A valine on a strand near the N-terminus of the target, a bacterial DUF4160 domain-containing protein, offered the starting antibody Fv both a backbone to hydrogen-bond with and a side chain to pack against. From this valine the site extended across an acidic helical surface and into a loop near the C-terminus. All structures and binding effects described here were predicted by computation, and none was measured.

The target sequence was: MPTVLREGPYRFYWYSHEPGEPPHVHVDHGDHSAKFWLRPVALARNIGYSAQDLRRIRRIVEARQQDLLEAWHGYFGSERR

The starting design was: VH: QVQLVQSGAEVKKPGASVKVSCKGSGYELDITIRHWVRQAPGQRLEWIGEILFSDGSTKYNQKFKGRVTLTVDISASTAYMELSSLRSEDTAVYYCARGYWRTGFLAYIWGQGTLVTVSS VL: DVVMTQSPLSLPVTPGEPASISCRSSQSLVSSDGKTRFNWYLQKPGQSPQLLIYGISNRFSGVPDRFSGSGSGTDFTLKISRVEAEDVGVYYCMQGLYSPPTFGQGTKVEIK

Predicted starting complex, target first:
Amino acid sequence: MPTVLREGPYRFYWYSHEPGEPPHVHVDHGDHSAKFWLRPVALARNIGYSAQDLRRIRRIVEARQQDLLEAWHGYFGSERR
Amino acid sequence: QVQLVQSGAEVKKPGASVKVSCKGSGYELDITIRHWVRQAPGQRLEWIGEILFSDGSTKYNQKFKGRVTLTVDISASTAYMELSSLRSEDTAVYYCARGYWRTGFLAYIWGQGTLVTVSS
Amino acid sequence: DVVMTQSPLSLPVTPGEPASISCRSSQSLVSSDGKTRFNWYLQKPGQSPQLLIYGISNRFSGVPDRFSGSGSGTDFTLKISRVEAEDVGVYYCMQGLYSPPTFGQGTKVEIK
Repeated sequence: MPTVLREGPYRFYWYSHEPGEPPHVHVDHGDHSAKFWLRPVALARNIGYSAQDLRRIRRIVEARQQDLLEAWHGYFGSERR
Repeated sequence: QVQLVQSGAEVKKPGASVKVSCKGSGYELDITIRHWVRQAPGQRLEWIGEILFSDGSTKYNQKFKGRVTLTVDISASTAYMELSSLRSEDTAVYYCARGYWRTGFLAYIWGQGTLVTVSS
Repeated sequence: DVVMTQSPLSLPVTPGEPASISCRSSQSLVSSDGKTRFNWYLQKPGQSPQLLIYGISNRFSGVPDRFSGSGSGTDFTLKISRVEAEDVGVYYCMQGLYSPPTFGQGTKVEIK
């Protein structure tokens, strides 16, 4: 599960085995976990985060969206499909 | 389009050193790579090396063995390339470029270039 | 180092016509990990290089679909189905499988 970004208490990552899904990112902090789509930015799954945490995480993802998309395509686009 | 901003042109004498800066947008990911490439007049593009922003680890083209040092200032979103023991054949436009992952040279965004002229 | 050889080195074109650029590597670029590290870059007059095609055939974001890449092993091709005036510049192939990454000589595309 390669880490893409650490910002504040949050670890942003993706699974190396998720071919065929739209671009997304997982975000963990402690026992909390969420999944956000990247195109467009939207919450896909939430485990334990408060609404306030989700707003903070969303702002980070939106600020990094283009970089995350490029990193996603560089990771999965140049690997076996 | 986001662009990397490089320091200005330099004129140096043989034997001197040059340090070129490359400032990013502040949106660096932990897997952000800053590449350095040069283009001498009438010559091919030539890869110099790369640096991973998160830990400062580097890979260098052996051609520049012992003469190049790459560094980063993570908080300033800035990468630096220092080339020492300059020779006339080091006259070139030096580019920084941003990529992600150590996937060979795959550069998405390029700086504007920095002309380094080495003349006696 | 792996030598990348482009053909032609100069390519005058008429707008609206197709163009094709070949690149040959001195070593096979097939890797056991399935990663394809062959790319095309364009340097327009007075500009920095820009990524066009990565992984042989994947168009970078914002690159028009008139650009296509193909090839395998040692032989690679960039095609422009209908050249436009904005496509002028020098096109470079590049391999990133073997260290150091290396570029071709460039192909200068210009309007005749």

Binder residues are marked HC (heavy chain) or LC (light chain), and unmarked residues belong to the target. Numbering is sequential along each chain and follows no antibody scheme.

In the starting model, HC D30 of CDR-H1 paired its backbone with that valine, V4, while HC I31 lay against it. In CDR-H3, HC R98 formed salt bridges with D67 and E70, and HC Y100 rested on the same helix. The light chain reached G77 and E79.

Round 1 combined L to I at position 29 with D to W at position 30, both in the HC, and predicted affinity fell. In the parent, HC L29 nestled among L5, D67 and L68, while HC D30 bonded to V4 and leaned on L5. The variant could not be placed reliably on the target, so its contacts were unknown. A β-branched residue followed by a bulky indole may have fitted poorly against the strand. The starting design remained the parent.

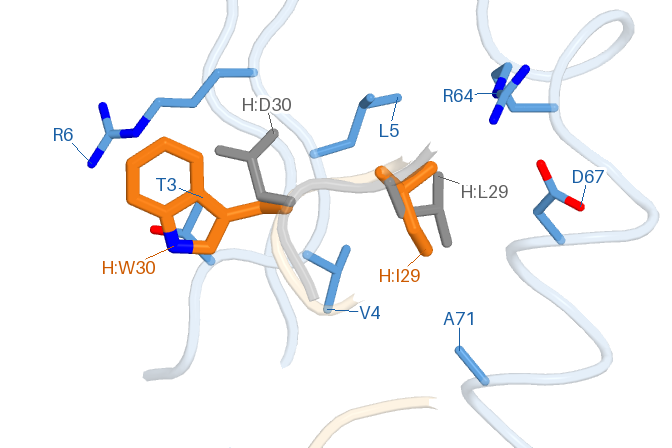
HC L to I at position 29 and D to W at position 30 are shown near V4, L5 and D67, with old side chains in gray, new ones in orange and target residues in blue. Dashes in these pictures mark polar contacts in a single prediction; only those that persist from model to model count as bonds in the text.

Round 2 introduced HC L to P at position 29 and D to S at position 30, giving a large predicted loss. Again, no trustworthy pose emerged to compare with the parent's contacts at V4, L5, D67 and L68. Proline restricts the backbone and lacks an amide hydrogen, which could have distorted the segment that pairs with V4, although its effect could not be separated from that of the serine. Neither substitution was kept.

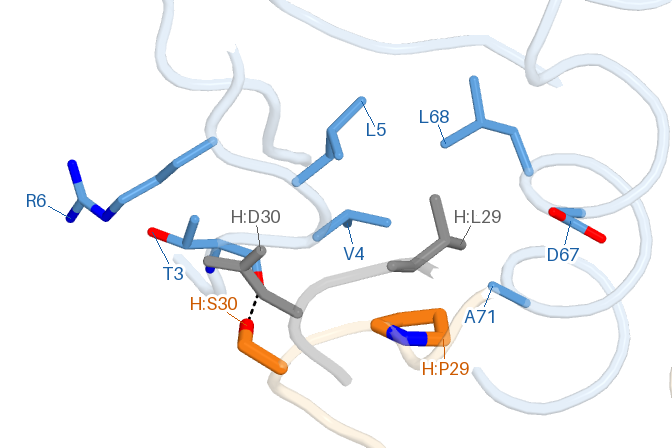
HC L to P at position 29 and D to S at position 30 appear beside V4, L5, D67 and L68.

In round 3, the HC received Y to Q at position 27 and Y to R at position 108, and the design ranked higher. HC Y27 had packed against R64, whereas the glutamine engaged it through a backbone hydrogen bond. HC Y108 had lain against E70 and bonded to its backbone, whereas the arginine formed a salt bridge with its carboxylate. The pose shifted, costing HC Y100 its hydrogen bond to D67 and HC W101 its packing with V4 and W14. A positive charge plausibly suited this acidic helix, but the gain belonged to the pair, and both entered the parent.

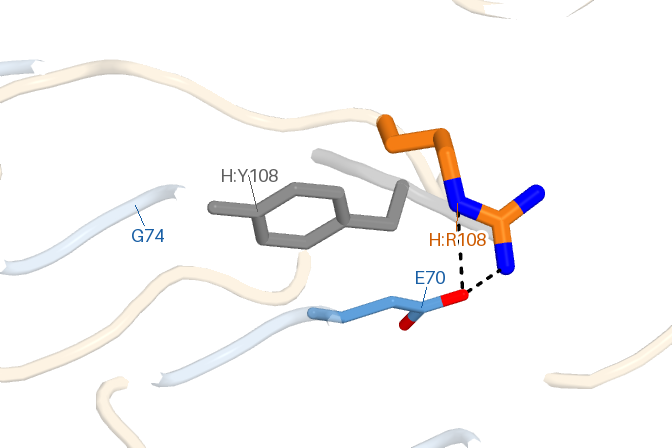
HC Y to R at position 108 is shown with E70 and G74.

Round 4 paired HC G to Y at position 104 with R to Y at position 108, and the modelled interaction got weaker. HC position 104 made no lasting target contact as either residue. At HC position 108, the salt bridge with E70 gave way to a hydrogen bond with the G74 backbone, and the binder shifted. This was consistent with a preference for arginine, though replacing a flexible glycine could also have strained the loop. The parent was retained.

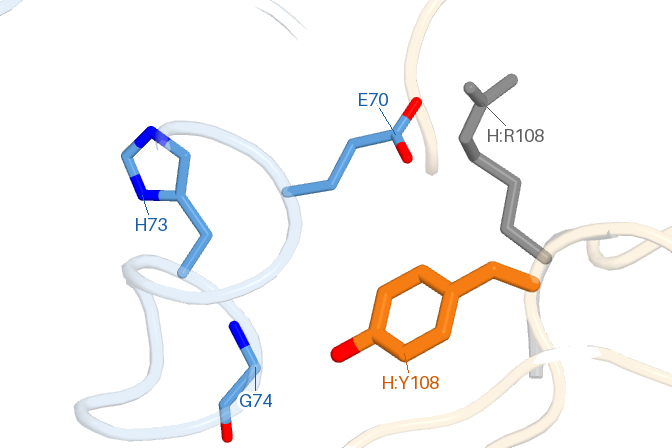
HC R to Y at position 108 is drawn alongside E70, H73 and G74.

The HC substitutions of round 5, D to Q at position 30 and R to Y at position 102, were expected to reduce affinity. HC Q30 kept the backbone pairing with V4 and spread along T3 to R6, but lacked the hydrogen bond that the parent's aspartate now made to the R6 backbone. Where HC R102 had only grazed Y75, the tyrosine packed against G74 and Y75 and bonded to the A71 backbone. In the shifted pose HC Q27 reached the R6 backbone, while HC L29 lost L68 and HC W101 lost P2. The added contacts apparently did not repay those disturbed, and the pair was dropped.

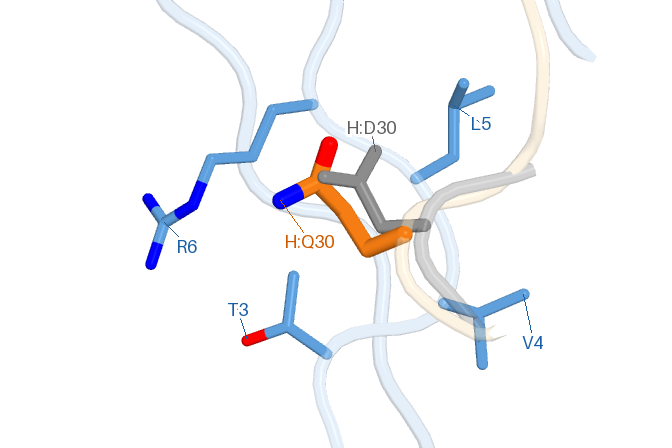
HC D to Q at position 30 is shown against T3, V4, L5 and R6.

Round 6 changed W to E at position 101 and R to G at position 102 of the HC, and predicted affinity rose. HC W101 had packed against P2, whereas the glutamate merely brushed Y75. HC position 102 stayed in marginal contact with Y75. These contacts did not explain the gain. One possibility was that shedding bulky side chains, which by then contributed little, let CDR-H3 settle more easily. Both substitutions were carried forward.

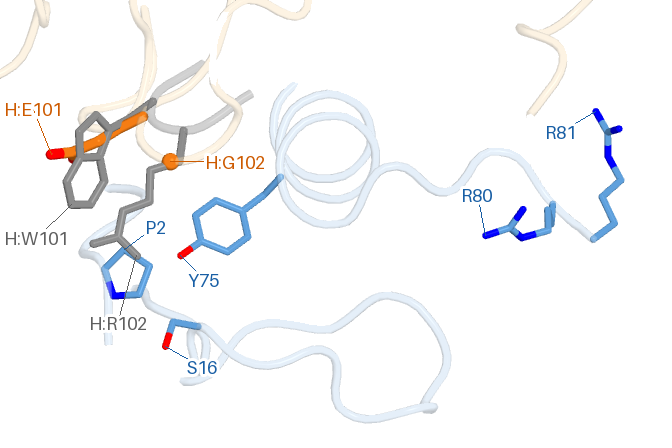
HC W to E at position 101 and R to G at position 102 are shown with P2, S16, Y75, R80 and R81.

Round 7 tested HC D to T at position 30 alone, and the design ranked far lower. Threonine preserved the backbone pairing with V4 and packed against T3 and V4, but gave up the aspartate's contact with L5 and its hydrogen bond to the R6 backbone. Next door, HC I31 lost both the backbone bond to V4 and the packing against Y75 that it had in the parent. This isolated change suggested that aspartate helped align the whole segment with the target strand, and HC D30 stayed.

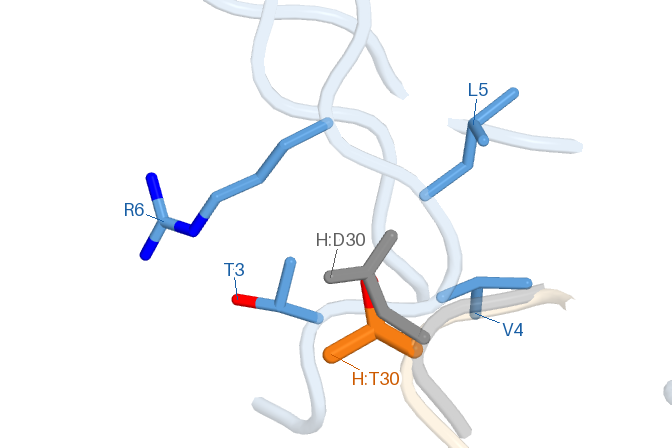
HC D to T at position 30 appears next to T3, V4, L5 and R6.

In round 8, HC E to Q at position 28 and D to G at position 30 made the modelled interaction much weaker. The faint contact between HC E28 and R64 disappeared. HC G30 still paired with the V4 backbone but no longer engaged L5 or R6, and HC I31 again lost its backbone bond to V4. New packing between LC Y54 and E79 evidently did not compensate. The resemblance to round 7 pointed to the missing aspartate as a likely cause, and the parent was unchanged.

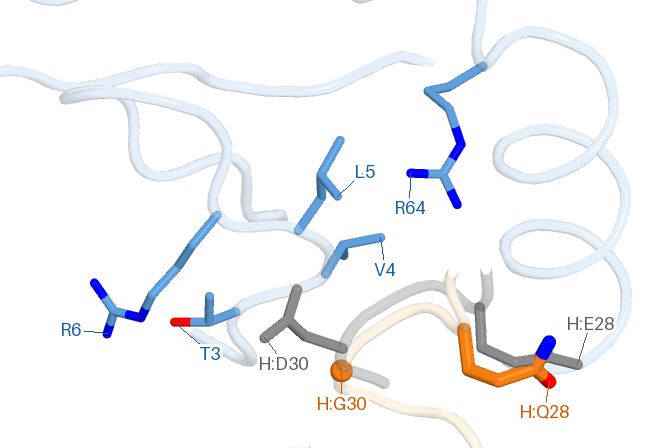
HC E to Q at position 28 and D to G at position 30 are drawn with T3 to R6 and with R64.

Round 9 substituted Y to N at position 100 of the HC, and predicted affinity fell sharply. The tyrosine had hydrogen-bonded to E70 and lain across E70 and A71. Asparagine still touched A71 and bonded to its backbone, but no longer engaged E70. The ring probably supplied reach and a broad surface against the helix that a short amide could not replace, so HC Y100 was preserved.

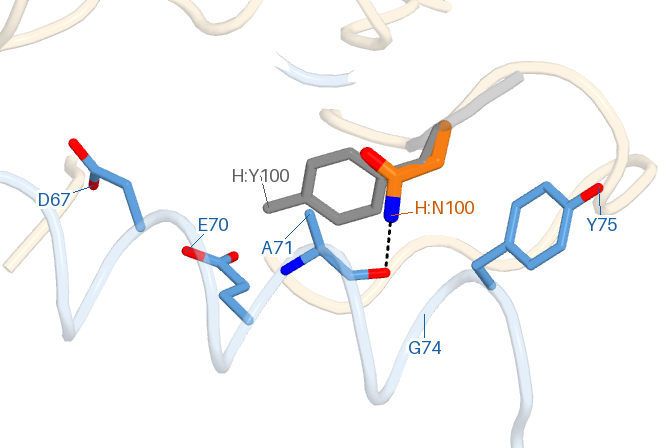
HC Y to N at position 100 is shown among D67, E70, A71, G74 and Y75.

Round 10 substituted L to N at position 106 of the HC, producing a predicted gain. Leucine had packed against G74, which asparagine only skimmed. HC Y100 gained packing against G74 and LC K35 bonded to the F76 backbone, while HC T103 left G74 and HC R98 lost its salt bridge with D67. A smaller polar residue may have suited the backbone groups near the end of the helix, although this mixed exchange gave no clear explanation. The variant became the parent.

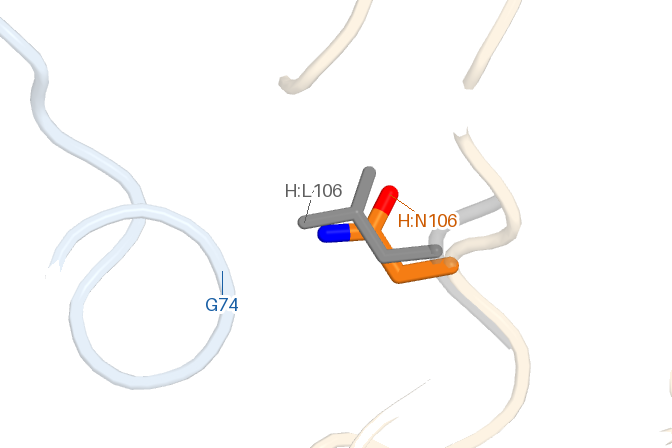
HC L to N at position 106 is shown beside G74.

Round 11 joined HC S to E at position 57 with LC R to Y at position 37, and the result ranked far lower. Neither position held a steady target contact before or after. Elsewhere, HC D30 lost packing against R6, and LC K35 lost its bond to the F76 backbone. The effect was presumably indirect, perhaps through loop shape or a more negative binder facing an acidic site. Both substitutions were discarded.

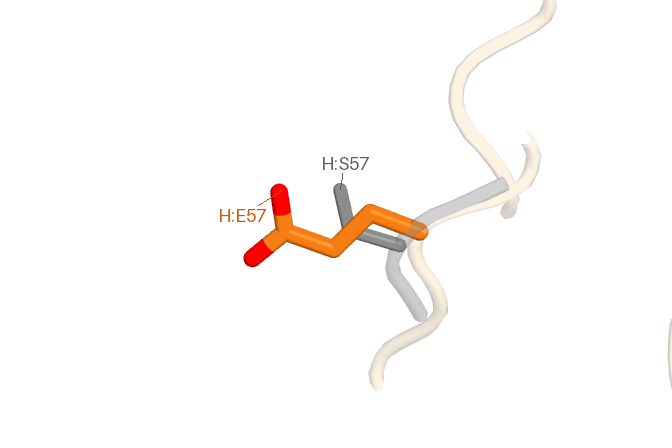
HC S to E at position 57 is shown with no target residue near enough to draw.

In round 12, the LC received Y to S at position 54 and F to Y at position 60, and the modelled interaction got stronger. The framework residue LC Y54 had rested on G77, whereas serine packed against E79 and hydrogen-bonded to it. LC F60 had scarcely reached E79, whereas tyrosine, with its added hydroxyl, bonded to E70.

Around them, HC N106 bonded to the G74 backbone, LC N58 bonded to the G77 backbone, and HC R108 recovered a salt bridge with E70 that had lapsed in the parent. The bridge from HC R98 to E70 was lost, as were the contacts of HC Y100 with G74 and LC K35 with F76. Well-placed hydroxyl donors probably suited the target's carboxylates, and the substitutions were adopted together.

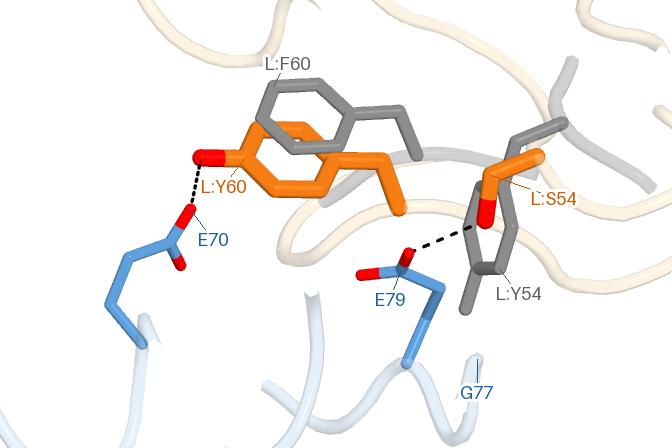
LC Y to S at position 54 and F to Y at position 60 appear with E70, G77 and E79.

Round 13 combined HC D to S at position 30 with R to K at position 108, for a large predicted loss. Serine kept the V4 backbone pairing and touched T3, but lost L5 and R6, and HC I31 again lost its backbone bond to V4. HC R108 had bridged E70 and E79 while lying on G74, whereas lysine bridged only E79. HC R98 returned to E70, and LC S54 disengaged from E79. The broad guanidinium group may have spanned the glutamates better than an amine could, though removing the aspartate might alone have explained the loss. The parent was kept.

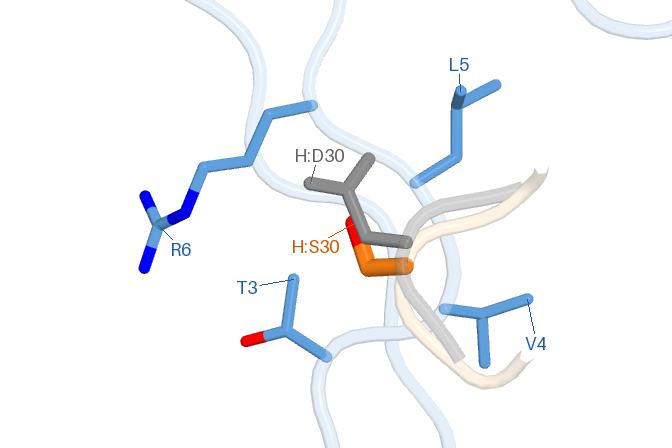
HC D to S at position 30 is drawn against T3, V4, L5 and R6.

Round 14 tested LC R to Y at position 37 by itself, a change expected to reduce affinity greatly. Neither residue made a persistent target contact. Even so, HC R108 lost its bridge to E79, LC S54 its packing there, and LC N58 its bond to G77, while HC Y100 regained G74. This substitution was thus sufficient for a large predicted loss without the HC change of round 11. LC R37 may have supported the neighbouring loops or supplied favorable charge, and it was retained.

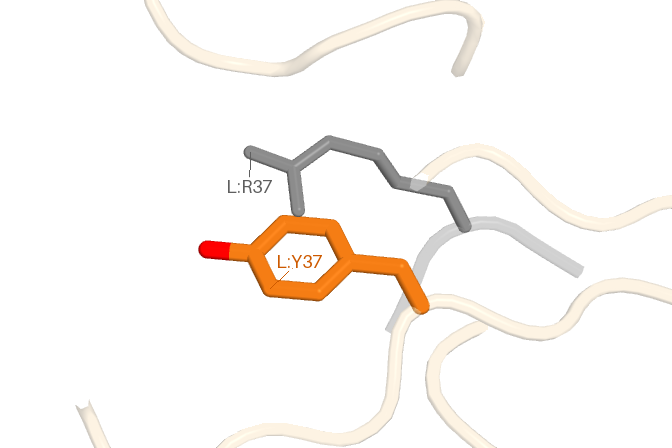
LC R to Y at position 37 is shown without target residues, none lying close enough to draw.

Round 15 introduced HC T to K at position 103, and predicted affinity fell. Lysine maintained the threonine's packing against Y75 and added a hydrogen bond to its backbone. HC I31, HC Y100 and HC R108 gained packing with P2, G74 and H73, respectively. However, LC S54 lost its hold on E79, and LC N58 its bond to G77. These light-chain contacts apparently mattered more than the additions, and the substitution was not kept.

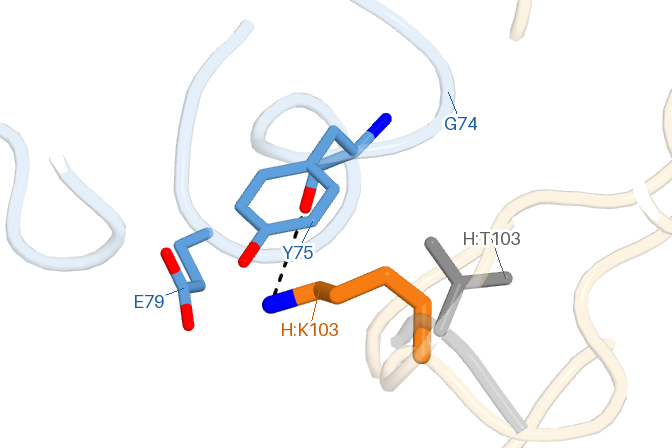
HC T to K at position 103 is shown with G74, Y75 and E79.

The best design overall was the parent established in round 12, which ranked far higher than the start and had a confidently predicted interface. Its new residues were HC Q27, HC E101, HC G102, HC N106, HC R108, LC S54 and LC Y60.

Its sequence was: VH: QVQLVQSGAEVKKPGASVKVSCKGSGQELDITIRHWVRQAPGQRLEWIGEILFSDGSTKYNQKFKGRVTLTVDISASTAYMELSSLRSEDTAVYYCARGYEGTGFNARIWGQGTLVTVSS VL: DVVMTQSPLSLPVTPGEPASISCRSSQSLVSSDGKTRFNWYLQKPGQSPQLLISGISNRYSGVPDRFSGSGSGTDFTLKISRVEAEDVGVYYCMQGLYSPPTFGQGTKVEIK

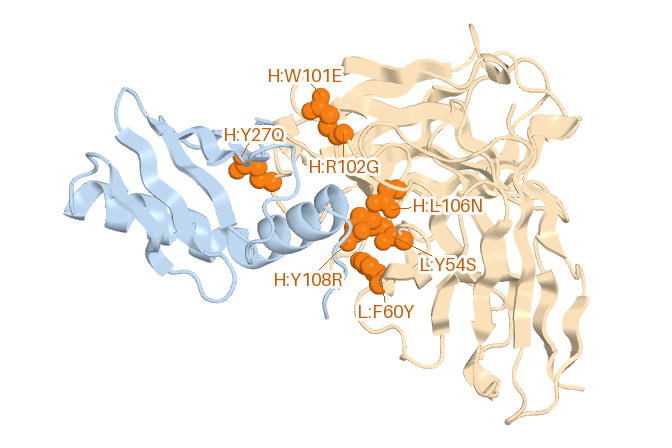
The whole final complex is shown with the target in pale blue, the binder in pale orange and side chains that differ from the start as orange spheres.

Taken together, the predictions favored a binder that engaged the strand, the helix and the C-terminal loop at once. At the strand, they favored backbone pairing of HC D30 and HC I31 with V4, next to the hydrophobic HC L29 against L5 and L68. Aspartate at HC position 30 also bonded to the R6 backbone, and every design that replaced it ranked lower. At the helix and loop, they favored an aromatic ring at HC position 100 over E70 and A71, a small polar residue at HC position 106 by G74, and arginine at HC position 108 between E70 and E79. Hydroxyl donors at LC positions 54 and 60 met those same glutamates. The support for that arginine and these hydroxyls came from paired substitutions, as did that for HC Q27 and for less bulk at HC positions 101 and 102.

The predictions argued against replacing HC D30, shortening HC Y100 to asparagine, or exchanging LC R37 for tyrosine despite its distance from the target. They also disfavored larger CDR-H3 side chains near Y75 when the new contacts came with losses at the strand, the helix or the light chain's hold on G77 and E79.